Student: The target is cyclin dependent kinase 2 interacting protein: LLAKTLGIATPRKPVLCVSARKIKDNAADWHNLIMKWETLNDAGFTTASNIANLKVSLLSKDKVQLESSSSASSEKEEPYPEYNEELETLCEELQATLNALTKIQVKMEKLSSTTKGICELENYHYGEETKRPLLFHTWPTTHFYEVSQKLSDMYRKELLLKQTVVEELAHSSDHDLILSYLSMWLYQPYLESDSKLHLESMLLETGHRAL

The starting minibinder is: SAEDLLNIQLDILRSRGLEEEAERVREEYEKNGGLEATVLFFKSPGAKDVELRRDDDGIDSIRISPKR

Predicted complex (target, then binder):
């Protein structure tokens, strides 16, 4: 009688119910973190573009100054290294964006760690059984961890690239280098084209997407 | 630095299994003594371009061009 009230028709243990809820919530968290990352990337590109255009403008002024007969160093009463209040403000803004992206990546690692813990709990619970109940439709629990790690690694590498851009953009005088930094920020080359497929497949598997 | 960008590009190419292309990129870097613009390599088809423009007064600026 008590077994009937515990849903004996579906032989799920209480641990599996908790694990499924955690994985479903983690999938939503992945979606939200990736959306926040993209918002910050867009804002950061605007800031980086403003830095780049300020740098390019300053380089053009120096070129025009050298071509005039009045290119004496008196036009550079601001001594080396050149400081510029607008440039400093933009660099601080870009650094703040990088810090926010870093916090997002830390949260992505935590989601992966949670999924790893669920895999370990299943190993403890089932031991060496070769057939384990699926928490959802088609994915074994280890596949959730594999996808989480792949996503976390992509974003970790992209974060390191963005850190290089933040560290070097304002100090670059080479137009090709500046253009390359902006392009890399815009295109996010460590985020493989299938990263969206990984996310959407996880959302579909966990019931966040219908049809 | 240019070398940092080269290393990033090589890492991406090698992670995708494009070893011959990675070697070509490295050889071009060494031959030219610097980094050529690698922007187009990473661009998705149809994506906006980041480009340098010079106006009639010789003032340089960086623009995002429309999709093709």
């Amino acid at each position: 009688l008590l077994a009937k009230t515990l849903g004996i028709a579906t032989p799920r243990k209480p641990v599996l119910c908790v694990s499924a809820r955690k994985i479903k919530d983690n999938a939503a968290d992945w979606h939200n973190l990736i959306m926040k990352w993209e918002t910050l990337n867009d804002a950061g590109f605007t800031t980086a573009s403003n830095i780049a255009n300020l740098k390019v403008s300053l380089l053009s002024k120096d070129k025009v100054q050298l071509e005039s007969s009045s290119s004496a160093s008196s036009e550079k009463e601001e001594p080396y290294p050149e400081y510029n209040e607008e440039l400093e403000t933009l660099c601080e803004e870009l650094q703040a964006t990088l810090n926010a992206l870093t916090k997002i990546q830390v949260k992505m690692e935590k989601l992966s760690s949670t999924t790893k813990g669920i895999c370990e709990l299943e190993n403890y619970h089932y031991g060496e059984e070769t057939k384990r109940p699926l928490l959802f439709h088609t994915w074994p629990t280890t596949h959730f961890y594999e996808v989480s790690q792949k996503l976390s690694d992509m974003y970790r590498k992209e974060l390191l690239l963005k850190q290089t851009v933040v560290e070097e953009l304002a100090h670059s005088s080479d137009h090709d280098l500046i253009l390359s930094y902006l392009s890399m920020w815009l295109y996010q080359p460590y985020l493989e084209s299938d990263s969206k497929l990984h996310l959407e497949s996880m959302l579909l598997e966990t019931g966040h997407r219908a049809l | 630095s240019a070398e940092d960008l080269l290393n990033i590009q090589l890492d991406i190419l090698r992670s995708r299994g494009l070893e011959e292309e990675a070697e070509r990129v490295r050889e071009e870097y060494e031959k030219n003594g610097g980094l050529e613009a690698t922007v187009l390599f990473f661009k998705s088809p149809g994506a906006k371009d980041v480009e340098l423009r010079r106006d009639d007064d010789g003032i340089d600026s960086i623009r995002i061009s429309p999709k093709r």

Tutor: All structures and outcomes here are computed predictions, not measurements.

Student: Binder Asp60, in strand 2, touches target Val56 and hydrogen-bonds to target His175 and Ser60. Verdict on p.Asp60Met?

Tutor: Beneficial, as predicted, so this candidate becomes the current lead. Met60 meets target Leu179, and the binder shifts, bringing helix 3 against target Ser180 and Met184 while losing some helix 1 contacts. The gain may reflect that repositioning more than methionine itself.

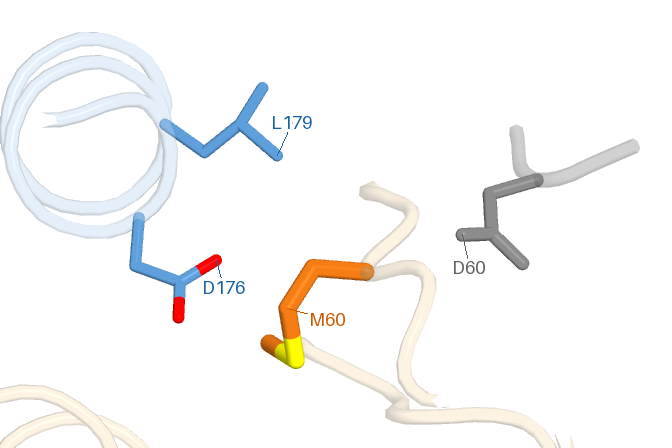
Replacement p.Asp60Met near target Asp176 and Leu179, with the old binder overlaid on the new pose, the old side chain gray, the new orange and target residues blue. Only one of the repeated predictions is pictured each time, with dashes for its possible hydrogen bonds; the text follows the consensus of the predictions, so the two can differ.

Student: Binder Gly34, in helix 3, has no stable contact, and loop residue Ala47 grazes target Tyr187. Would p.Gly34Ile/p.Ala47Val be worth keeping?

Tutor: Yes, predicted binding improves, and both carry forward. Ile34 rests against target Asp176 and Leu177, while Val47 finds no lasting partner. Isoleucine plausibly covers surface that glycine leaves bare, but neither replacement is tested alone.

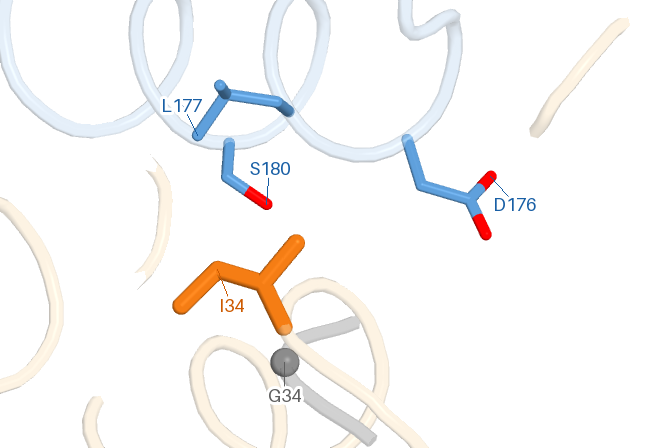
Replacement p.Gly34Ile with target Asp176, Leu177 and Ser180.

Student: Binder Asp11, in helix 1, can hydrogen-bond to target Tyr190. Does p.Asp11Leu bring stronger predicted binding than the current lead's?

Tutor: No, modelled binding weakens greatly, and the binder cannot be placed reliably. Leucine cannot accept a hydrogen bond from tyrosine, which may matter, although that bond comes and goes among the leads.

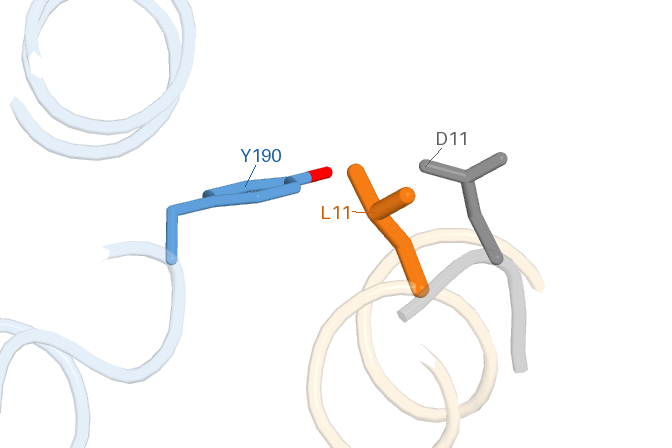
Replacement p.Asp11Leu, overlaid on the earlier pose, with target Tyr190.

Student: Binder Arg16, in helix 1, hydrogen-bonds to the backbone of target Pro189. Is p.Arg16Leu worth synthesizing?

Tutor: No, it is expected to bind worse. Leu16 touches target Glu192, but a nonpolar group beside an acid is probably a poor exchange for arginine's bond to a backbone carbonyl.

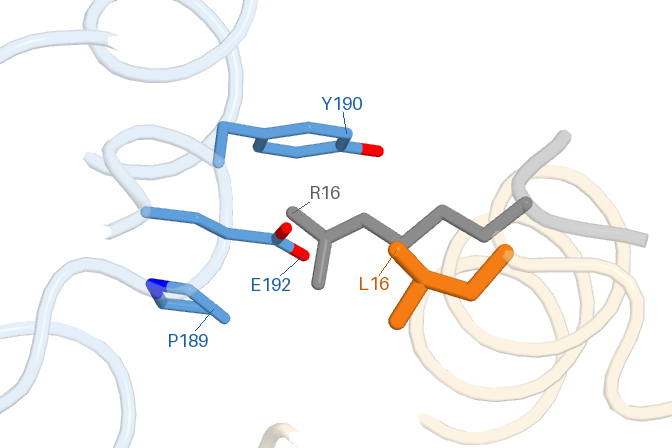
Replacement p.Arg16Leu with target Pro189, Tyr190 and Glu192.

Student: Binder Ile12, in helix 1, contacts target Pro189 and Tyr190. Binder Ile62, in strand 2, contacts target Phe45, Leu179, Leu182, Ser183 and Tyr187. Is p.Ile12Phe/p.Ile62Leu an improvement or a regression?

Tutor: A predicted regression. Phe12 trades target Tyr190 for Tyr187, Leu62 loses target Leu179 and Tyr187, and binder Arg16 loses its hydrogen bond. Both replacements remain hydrophobic, suggesting that shape matters, though either could be responsible.

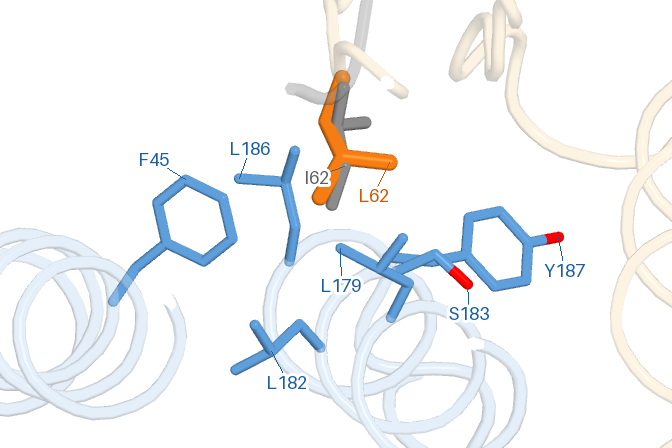
Replacement p.Ile62Leu with target Phe45, Leu179, Leu182, Ser183, Leu186 and Tyr187.

Student: Binder Gln9, in helix 1, lies against target Met184. Verdict on p.Gln9Met?

Tutor: Neutral in the prediction, so glutamine stays. Met9 touches the same target methionine, and some contacts elsewhere drop away. Side chains of similar length may serve equally here.

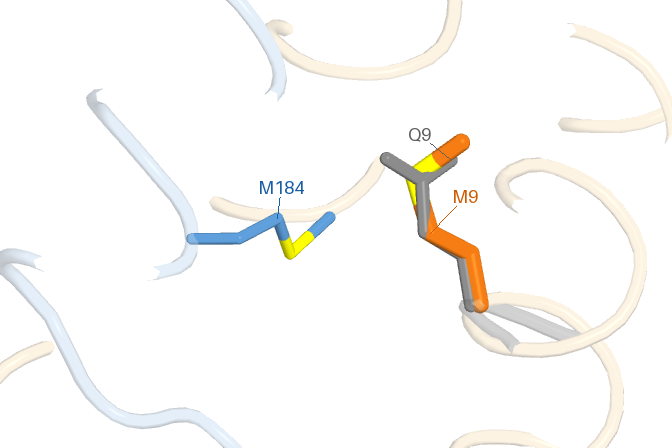
Replacement p.Gln9Met with target Met184.

Student: Binder Phe42, in helix 3, sits against target Ser183, Met184 and Tyr187. If p.Phe42Ser were adopted, would it be worth keeping?

Tutor: No, predicted binding declines sharply. Ser42 retains only target Tyr187. A small polar group probably leaves a gap where the ring covers the target helix, and new contacts from neighbouring binder residues do not compensate.

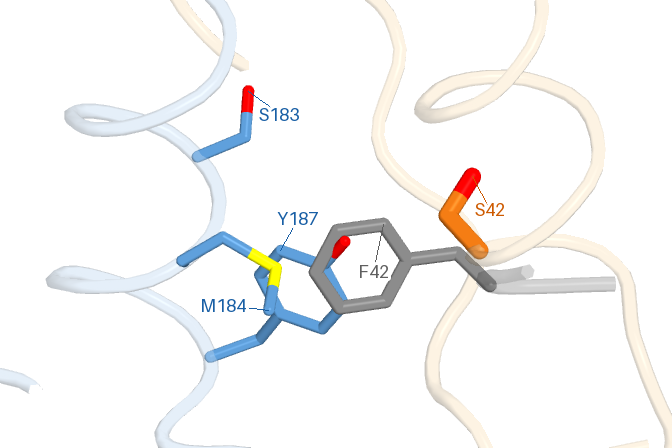
Replacement p.Phe42Ser with target Ser183, Met184 and Tyr187.

Student: Binder Lys48, in a loop, leans on target Tyr187. Does p.Lys48Val strengthen modelled binding?

Tutor: No, it is predicted to match the current lead, which keeps lysine. Valine also reaches that tyrosine, so the positive charge seems dispensable.

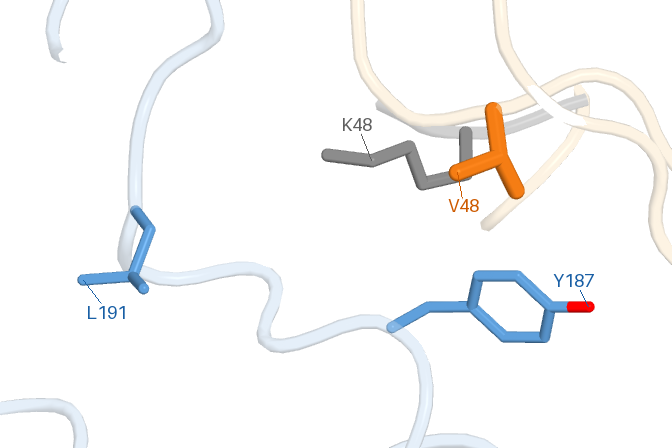
Replacement p.Lys48Val with target Tyr187 and Leu191.

Student: Binder Arg16 bonds to target Pro189, and binder Ile59, in strand 2, brushes target Asn53. Is p.Arg16Leu/p.Ile59Val worth making?

Tutor: No, computed binding is worse. Leu16 has no consistent partner, while Val59 keeps the light contact. Since p.Arg16Leu also falls behind alone, the missing backbone hydrogen bond is the likelier cause.

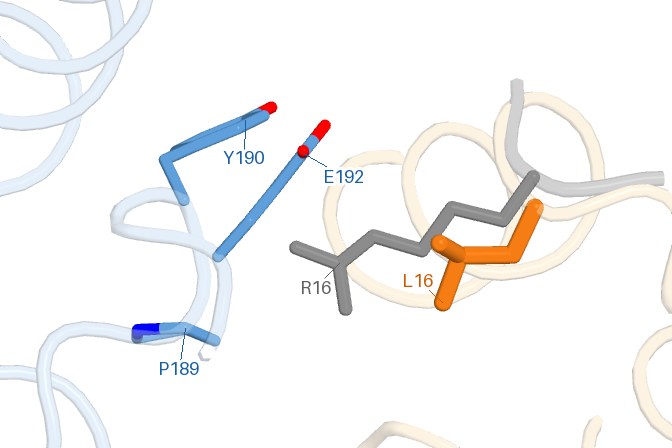
Replacement p.Arg16Leu in the paired candidate, with target Pro189, Tyr190 and Glu192.

Student: Binder Met60 now contacts target Ala52, His175, Ile178 and Leu179, with a backbone hydrogen bond to target Asn53. Is the reversal, p.Met60Asp, an improvement or a regression?

Tutor: Neither, it is predicted to perform on par, and methionine stays. Asp60 only skims target Val56. The contacts do not explain why methionine's earlier advantage vanishes in this background.

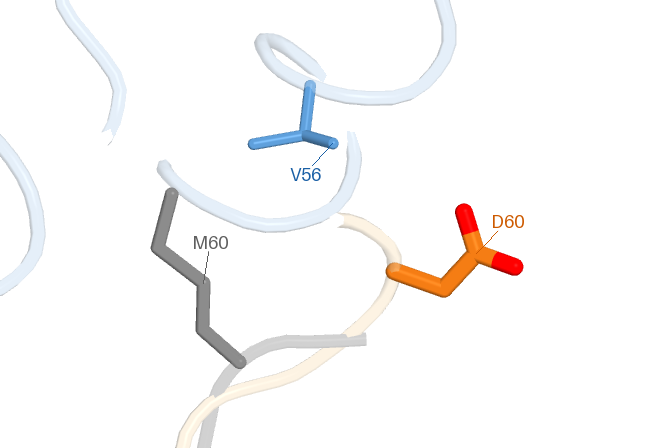
Replacement p.Met60Asp near target Val56, with the old binder overlaid on the new pose.

Student: Binder Leu35, in helix 3, touches target Asp176 and Leu179. Verdict on p.Leu35His?

Tutor: Detrimental, by the prediction. His35 keeps target Asp176 but loses Leu179. A flat, polar ring probably suits that nonpolar neighbour less well than leucine does.

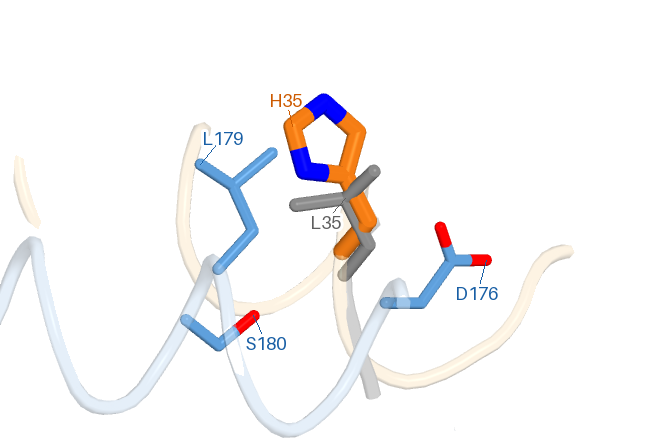
Replacement p.Leu35His with target Asp176, Leu179 and Ser180.

Student: Binder Met60 still occupies the patch around target Ile178 and Leu179. Would p.Met60Leu be worth keeping?

Tutor: Not especially, as predicted binding hardly changes, so methionine remains. Leu60 makes no persistent contact. Together with the aspartate reversal, this suggests that the current lead depends little on this side chain.

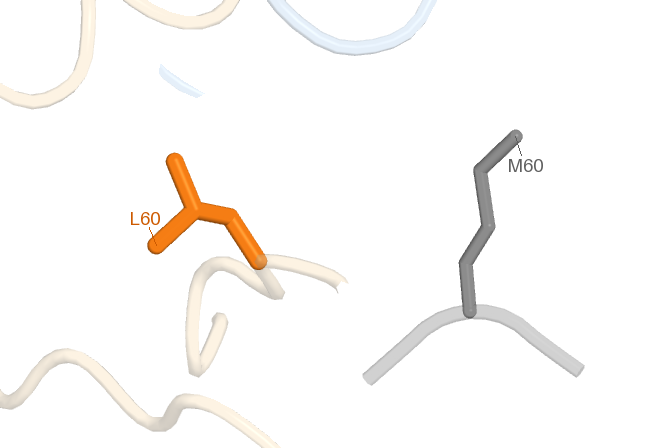
Replacement p.Met60Leu, with the old binder overlaid on the new pose and no target residue near enough to draw.

Student: Binder Asp4, in helix 1, lies near target Glu168, another negative charge. Does p.Asp4Pro bring stronger predicted binding?

Tutor: No, modelled binding matches the current lead's, and aspartate stays. Pro4 lightly touches target Tyr181, while binder Ser1 loses its backbone hydrogen bonds to target Glu168 and Tyr181. That loss may cancel any relief from repulsion.

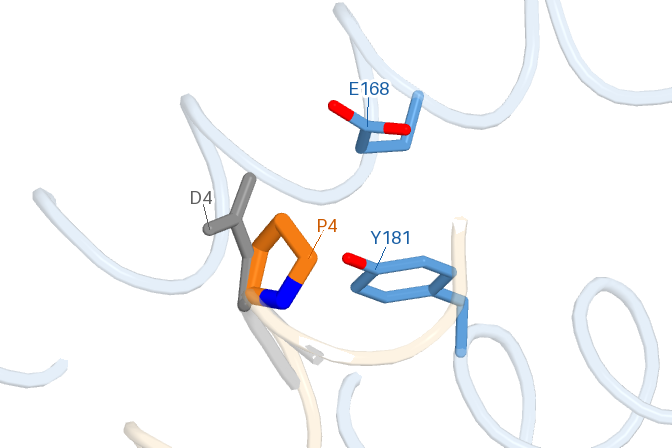
Replacement p.Asp4Pro with target Glu168 and Tyr181.

Student: Binder Pro45, in helix 3, has no regular contact with the target. Is p.Pro45Leu worth synthesizing?

Tutor: Yes, likely so: predicted binding improves greatly, making this the current lead. Leu45 only grazes target Tyr187, while binder Val47 gains that tyrosine and binder Leu52 gains target Leu179. Other contacts are lost, so contacts alone hardly explain the size of the gain. Proline lacks the backbone amide hydrogen that helices use, and replacing it may steady helix 3.

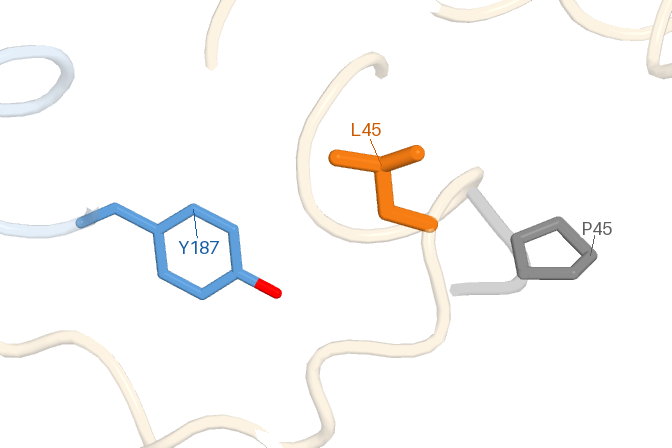
Replacement p.Pro45Leu with target Tyr187.

Student: Binder Ile59 now rests against target Asn53. Is p.Ile59Gly an improvement or a regression?

Tutor: Neither, the two are level in the prediction, and isoleucine stays. Gly59 loses the contact, and binder Met60 loses its backbone bond to that asparagine, so this edge probably contributes little.

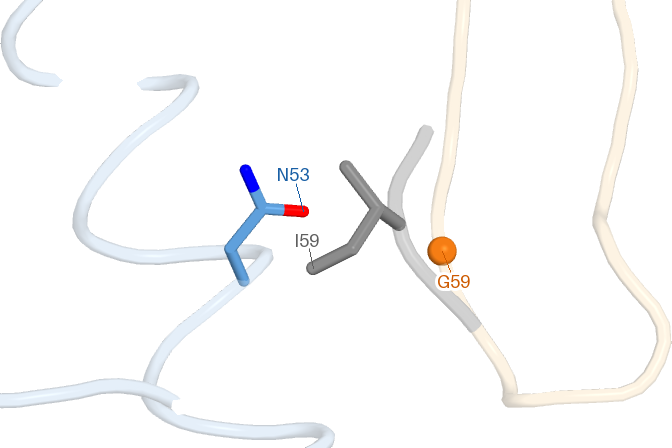
Replacement p.Ile59Gly with target Asn53.

Student: Binder Leu5, in helix 1, contacts target Leu177, Ser180, Tyr181 and Met184, with a backbone hydrogen bond to that tyrosine. Verdict on p.Leu5Trp?

Tutor: Neutral for predicted binding, so leucine stays. Trp5 additionally reaches target Leu161, Thr164 and Val165 and hydrogen-bonds to target Ser180, but binder Ser1 loses its backbone bonds. The larger ring may gain about as much as it disturbs.

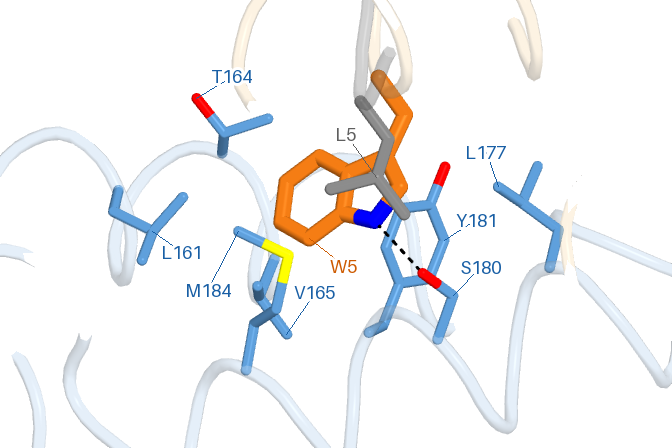
Replacement p.Leu5Trp with target Leu161, Thr164, Val165, Leu177, Ser180, Tyr181 and Met184.

Student: Which candidate ranks best overall?

Tutor: The one carrying p.Gly34Ile/p.Pro45Leu/p.Ala47Val/p.Asp60Met. It has a confidently modelled interface and is predicted to bind far better than the start. Its sequence is: SAEDLLNIQLDILRSRGLEEEAERVREEYEKNGILEATVLFFKSLGVKDVELRRDDDGIMSIRISPKR

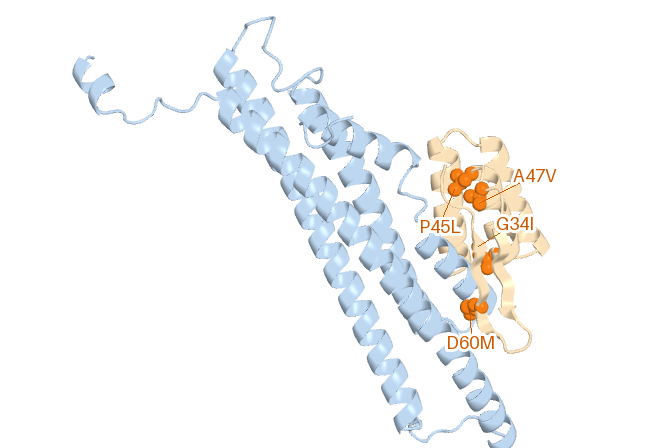
The whole final complex, with the target pale blue, the binder pale orange and side chains that differ from the start as orange spheres.

Student: What does this target want from a binder?

Tutor: The predictions favor nonpolar cover along the target helix from Asp176 to Tyr187 and the loop after it. On the binder, that means a large hydrophobic side chain like Phe42 and an aliphatic one like Leu35. They also favor keeping the Ile12 and Ile62 pair and adopting Ile34 with Val47, although neither pair is separated. Leucine is strongly preferred over proline at binder position 45, possibly for the helix's sake.

At the target's Pro189 and Tyr190, the predictions favor hydrogen-bonding partners, namely binder Arg16 and Asp11. They disfavor leucine at either of those binder positions, serine at 42 and histidine at 35. Binder positions 4, 5, 9, 48 and 59 tolerate the single replacements tried, and Met60 helps at first but later appears dispensable, so extra contacts alone do not promise tighter predicted binding.